The target is the divalent-cation tolerance protein CutA from Actinomycetota: MTDACVVLTTFENRDQARPVIDALISERLVACVQMMDIESSYTWQGVVEHEPEVLVLIKTTTVVYPMLEKRLAELHPYDVPEILQIPVASGSRAYLAWMAENTR

The starting design is a 91-residue minibinder: GEIDLSAFSPREQELIRRFAEKARRYNHYGAMLVRKAERAKSKEAALEMLARIALAAEEMGFSEEELRQMLEILERHDPELAERVRRELAQ

The two are predicted to dock like this:
Amino acid sequence: MTDACVVLTTFENRDQARPVIDALISERLVACVQMMDIESSYTWQGVVEHEPEVLVLIKTTTVVYPMLEKRLAELHPYDVPEILQIPVASGSRAYLAWMAENTR
Amino acid sequence: GEIDLSAFSPREQELIRRFAEKARRYNHYGAMLVRKAERAKSKEAALEMLARIALAAEEMGFSEEELRQMLEILERHDPELAERVRRELAQ
């Protein structure tokens, strides 16, 4: 297990996401952020429906994560946002070092 | 985008907009419900959105009065949908 993690959250669109991402970066809570346009699927009354949203992948460290979670919840436009931590089992040394250098 | 509420009375429009705004802020599911109604732009889509909000109303923090208002709008415009929602809420 490394000291790194990836945190997942979602937004309606990139414009909603950008100010939150900018704040997290400026506060050094994240090393970098990647955004993906996704399609979320769900079922209601037997019908599968598909809706677009934006998935955000946040690169940060396990030490910083509690502060990141708290700050993300404060900044996020939703009352109950998706905030999921995925630990990084292994990664290249240079990249992991870069992540640590760019977070608190 | 905006939800097409032209088929509803002015009072109903005001209520539906407020319910949609609160649902949209709750979580990504609420946001998806509202965005779908905005894209579809029909009376039927607005009623479907309202039905789904009604089913999640307790979770989303709507009052009993607000839920009753949702159900009254549904009953006036689509009694069969309203009955399905009431049945699921009773479970």

The site on CutA combines strands and loops, with aromatic residues (Tyr42, Trp44, Tyr78) among acidic ones (Glu12, Glu49, Glu51, Glu53, Asp79). The end of the binder's first helix forms backbone hydrogen bonds with the target's Asp79 and Val80. Its second helix lies across the site, and its third reaches Trp44.

Nothing here comes from experiment: all structures and effects on binding are computed predictions. Each candidate carries substitutions in the binder and is compared with the template, the best design up to that point.

What does L55N do in the binder's third helix? Predicted binding is unchanged. Leu55 rests against the target's Trp44, whereas the polar Asn55 only grazes Trp44 and Gln45. The leucine's contact seems to contribute little, and the starting design remains the template.

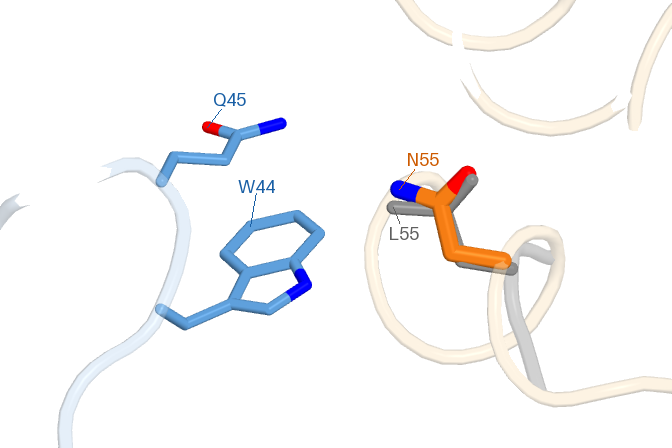
L55N beside the target's Trp44 and Gln45, with the old side chain gray, the new one orange and target residues blue. Here and below, any dashes link polar atoms that lie close in one sampled model; a bond that most other predictions lack is treated as absent in the text.

How does E88Y, in the fifth helix, fare? It is predicted to be harmless, though no help. Glu88 only brushes the target's Gln45, and Tyr88 makes no lasting contact, so the position appears too peripheral to matter. The template stays.

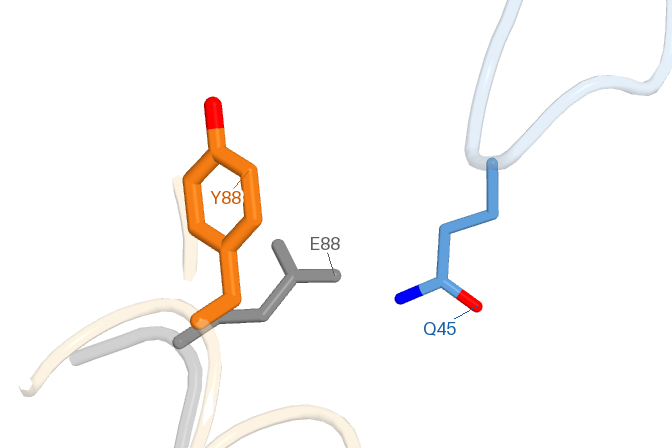
E88Y with the target's Gln45.

What follows from N27W, in the loop between the first two helices? The result is a predicted gain. Asn27 lies against the target's Val80, while Trp27 settles on Trp44. The binder's Tyr29 and Leu33 now also touch Trp44, and its Arg52 hydrogen-bonds to that residue's backbone. The large indole plausibly helps assemble a hydrophobic cluster around the target's tryptophan. This candidate becomes the template.

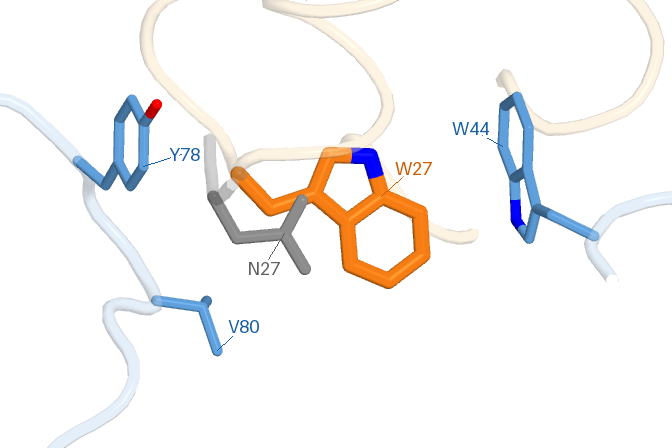
N27W with the target's Trp44, Tyr78 and Val80.

How does R25Y, near the end of the first helix, compare? It ranks lower. Tyr25 keeps the backbone hydrogen bond to the target's Asp79 and adds contact with Pro77. Elsewhere, binder Trp27 gains contact with Val80 and His28 bonds to Thr10, but Ala31 leaves Glu12 and Arg52 stops resting on Trp44. Removing a positive charge near an acidic surface may also cost something, and Arg25 stays.

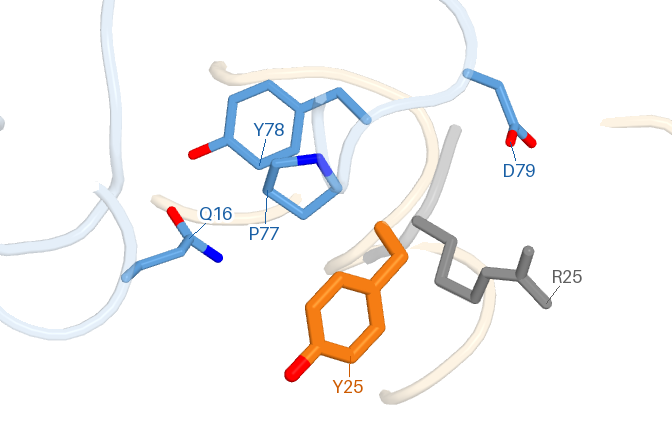
R25Y with the target's Gln16, Pro77, Tyr78 and Asp79.

What happens when R25P is combined with R35F? The predicted loss is large, and no reliable bound arrangement emerges. In the template, Arg35 on the second helix forms salt bridges with the target's Glu12 and Glu51 and a hydrogen bond to the Pro52 backbone, none of which a phenylalanine side chain can supply. Proline could also distort the backbone that meets Asp79. Either substitution might be responsible, and both are dropped.

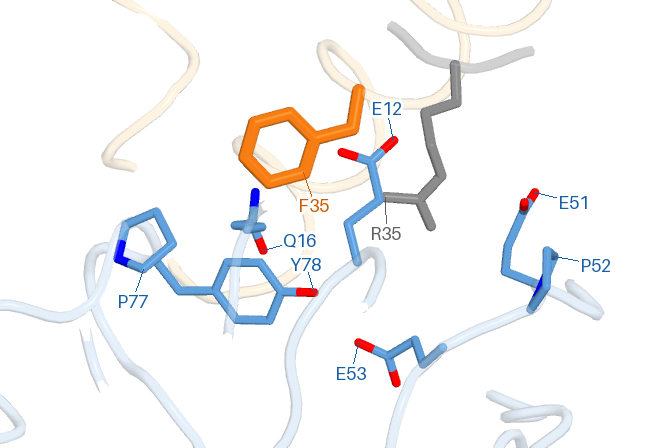
R35F with target residues including Glu12, Glu51 and Pro52.

And R39H together with R52L? This candidate ranks far lower, with its placement on the target uncertain. Binder Arg39 pairs with the target's Glu51, while Arg52 pairs with Glu49, lies on Trp44 and hydrogen-bonds to Trp44 and Gln45. Histidine is shorter and mostly neutral, and leucine is nonpolar. Lost charge pairing is a likely cause, though the two effects cannot be separated. Both arginines stay.

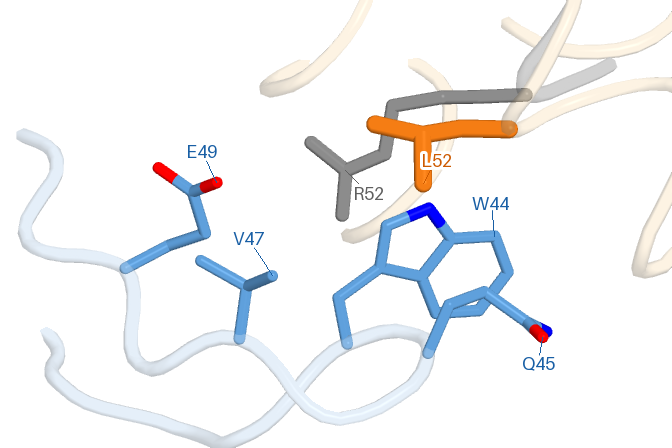
R52L with the target's Trp44, Gln45, Val47 and Glu49.

What is the effect of L33V in the second helix? Predicted binding is reduced. Both side chains touch the target's Trp44, so the contacts alone do not explain it. Valine is shorter and less suited to helices, which could loosen the fit. Leu33 is retained.

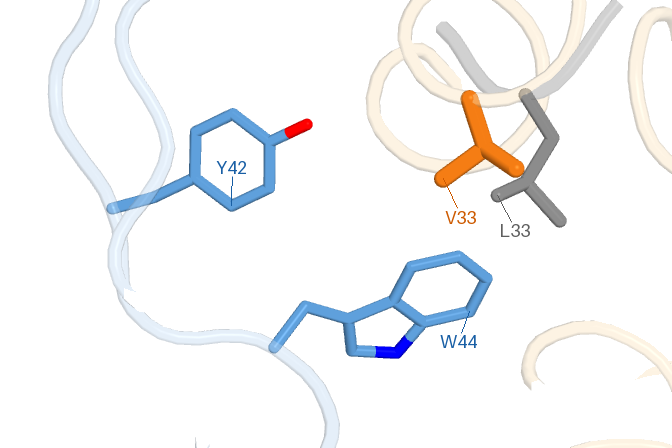
L33V with the target's Tyr42 and Trp44.

How do R25V and Y26H perform as a pair? They underperform in silico and are set aside. The backbone hydrogen bonds to the target's Asp79 and Val80 survive, but His26 lacks the tyrosine's side-chain contact with Val80, and binder Arg52 no longer lies against Trp44. The smaller, more polar ring may cover Val80 poorly, although the loss of Arg25 could matter too.

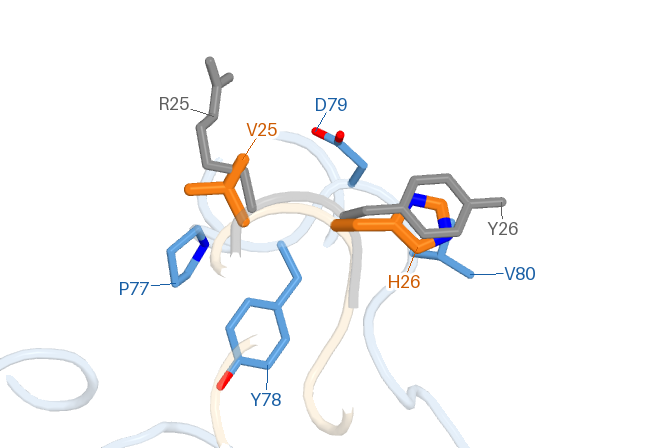
Y26H and R25V with the target's Pro77, Tyr78, Asp79 and Val80.

What comes of A31F, in the second helix? It is predicted to be very harmful, leaving no trustworthy model of the complex. Ala31 sits against the target's Glu12 and Tyr78. Its methyl group probably occupies a space too tight for a phenyl ring, so alanine stays.

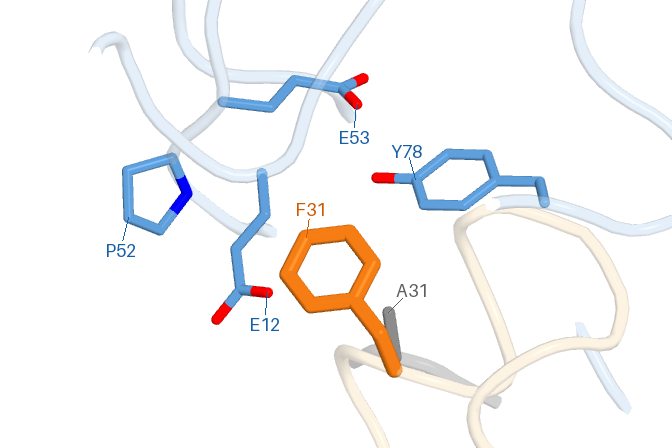
A31F with the target's Glu12, Pro52, Glu53 and Tyr78.

Where does L55Y rank? It ranks lower than the template and is discarded. Leu55 now lies against the target's Gln45, as does Tyr55, but with the tyrosine present binder Arg52 loses its hydrogen bonds to Gln45. A new salt bridge from binder Arg25 to Asp79 apparently does not compensate. The bulky ring may disturb the way Arg52 meets the target.

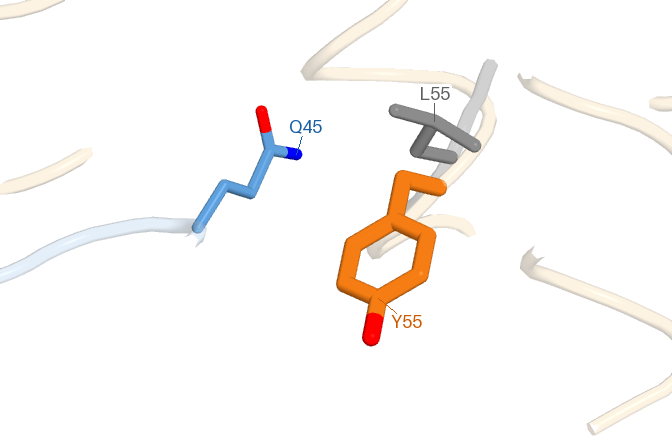
L55Y with the target's Gln45.

What does Y29F bring to the second helix? Predicted binding is improved, and this becomes the template. Both rings rest on the target's Tyr42 and Trp44, so no change of partners accounts for the gain. One inference is that the tyrosine's hydroxyl sits poorly in this aromatic cluster, where phenylalanine has no polar group to bury.

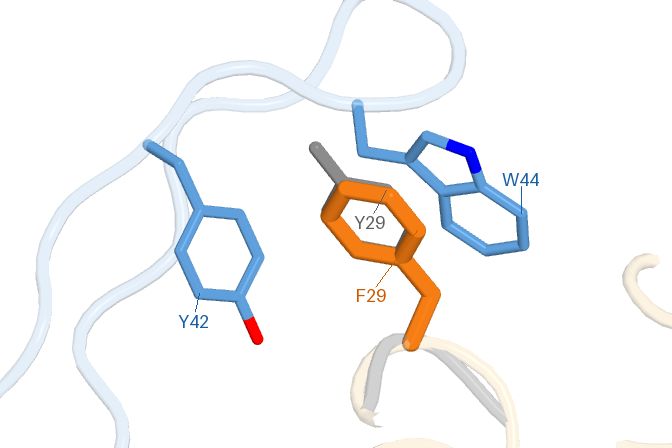
Y29F with the target's Tyr42 and Trp44.

What about L55R on this template? It ranks about level and is not adopted. Arg55 lies more fully against the target's Gln45, which Leu55 here only skims, but forms no salt bridge. Positive charge seems to earn little without an acidic partner.

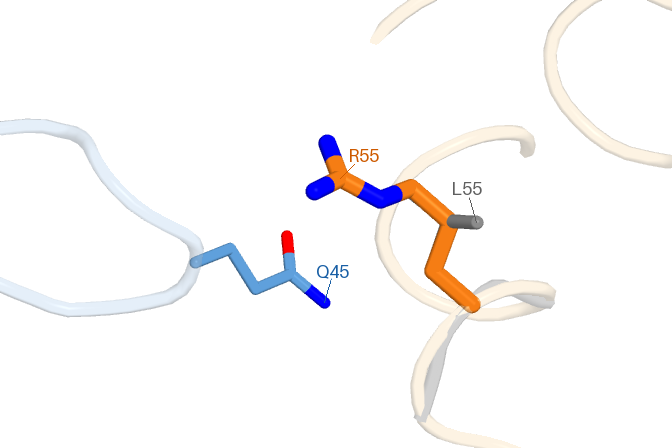
L55R with the target's Gln45.

How does Y26F fare alongside H28R? The pair outperforms the template in silico by a wide margin and is carried forward. Phe26 keeps the tyrosine's backbone bonds and side-chain contacts with the target's Asp79 and Val80. His28, early in the second helix, touches Tyr42 and Tyr78 and hydrogen-bonds to Glu53. Arg28 retains Tyr78 and forms salt bridges with Glu53 and Glu82, while binder Arg35 loses its Pro52 bond and close packing but keeps its salt bridges. The new charge pairing is an attractive explanation, though neither substitution is tested alone.

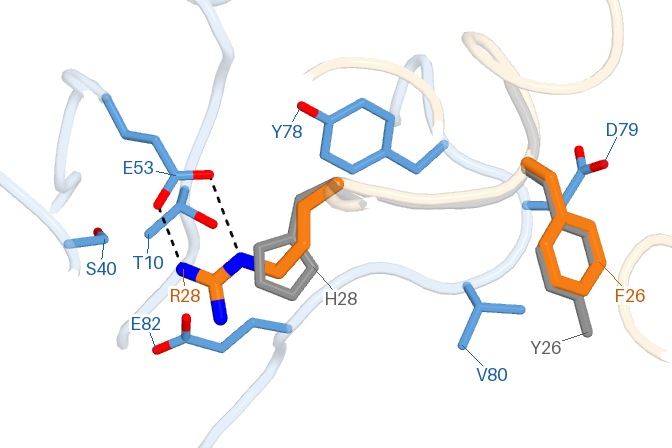
H28R and Y26F with target residues including Glu53, Tyr78, Asp79, Val80 and Glu82.

What results from F26S with A56P? A large predicted loss follows, and neither is kept. Ser26 preserves the backbone bonds but gives up the ring's contacts with the target's Asp79 and Val80. Pro56 touches Trp44 as Ala56 does, yet proline could kink the third helix. Binder Trp27 shifts from Trp44 to Val80, and Arg52 loses its hold on Trp44. Both regions appear disturbed, and the blame cannot be divided.

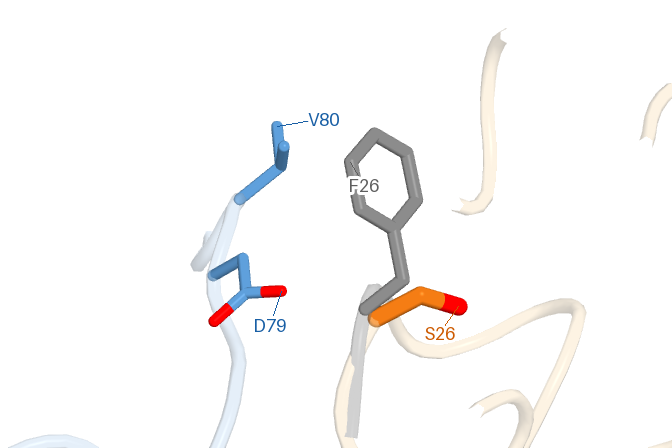
F26S with the target's Asp79 and Val80.

How does the design respond to F29Y plus L33Y? Predicted binding is sharply reduced, so the template stands. Tyr29 still meets the target's Tyr42 and Trp44, and Tyr33 meets Trp44. However, binder Met32 moves from Trp44 to Tyr42, and Arg52 loses its packing and hydrogen bond with Trp44. Restoring Tyr29 reverses an earlier gain, and Tyr33 may add crowding, but their shares are unknown.

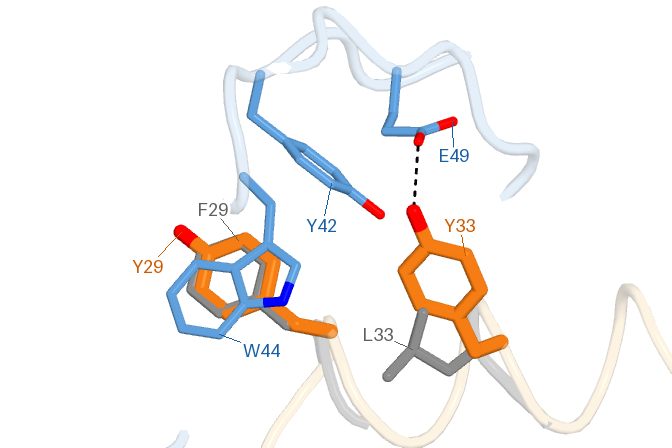
F29Y and L33Y with the target's Tyr42, Trp44 and Glu49.

Where does F29W alone leave the design? It ranks far lower and is not kept. Trp29 touches the same target residues, Tyr42 and Trp44, but binder Trp27 moves from Trp44 to Val80, and Phe26 loses its packing against Asp79 and Val80. New contacts from binder Arg28 to Thr10 and Tyr42 do not make up for this. The indole probably takes too much room and displaces its neighbors.

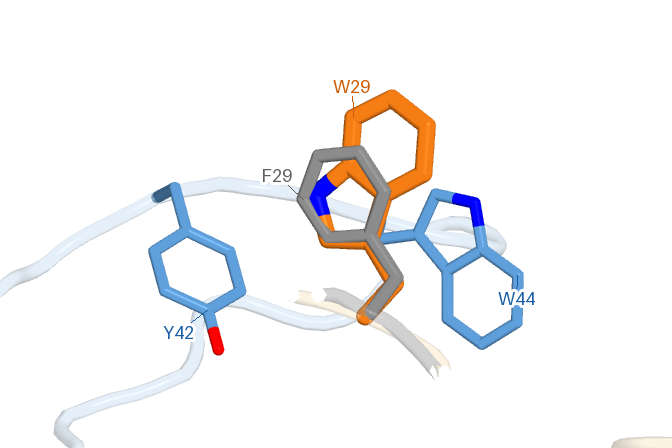
F29W with the target's Tyr42 and Trp44.

The best design overall carries Y26F, N27W, H28R and Y29F. It ranks far higher than the starting design, with a confidently predicted interface, and its sequence is: GEIDLSAFSPREQELIRRFAEKARRFWRFGAMLVRKAERAKSKEAALEMLARIALAAEEMGFSEEELRQMLEILERHDPELAERVRRELAQ

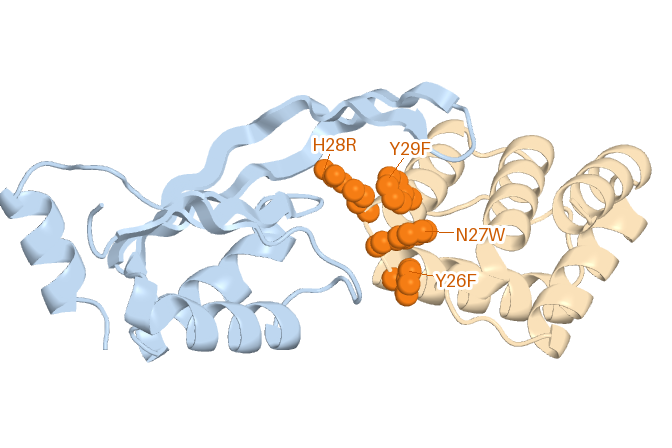
The final complex, with the target pale blue, the binder pale orange and side chains that differ from the start as orange spheres.

The predictions favor a closely fitted hydrophobic cluster around CutA's Trp44. On the binder, that means tryptophan at 27, phenylalanine rather than tyrosine or tryptophan at 29, and leucine rather than valine at 33, with Met32, Ala56 and Met60 completing the contact. Phe26 covers the target's Asp79 and Val80, while the backbone at binder positions 25 and 26 hydrogen-bonds to that loop. Position 31 appears to need a small side chain.

Around this cluster, the models favor long, positive side chains facing the target's glutamates: Arg24 for Glu12, Arg28 for Glu53 and Glu82, Arg35 for Glu12 and Glu51, Arg39 for Glu51, and Lys36 and Arg52 for Glu49. The support for these comes from modelled contacts and paired substitutions, so their individual worth is uncertain. Arginine also does better than tyrosine at 25.

The substitutions tried at 55 and 88 offer no predicted gain. The predictions argue against extra bulk at 29 and 31 and tyrosine at 55, and more tentatively against small or polar side chains at 26, prolines in the contacting helices, and removing the arginines that meet the target's acidic surface.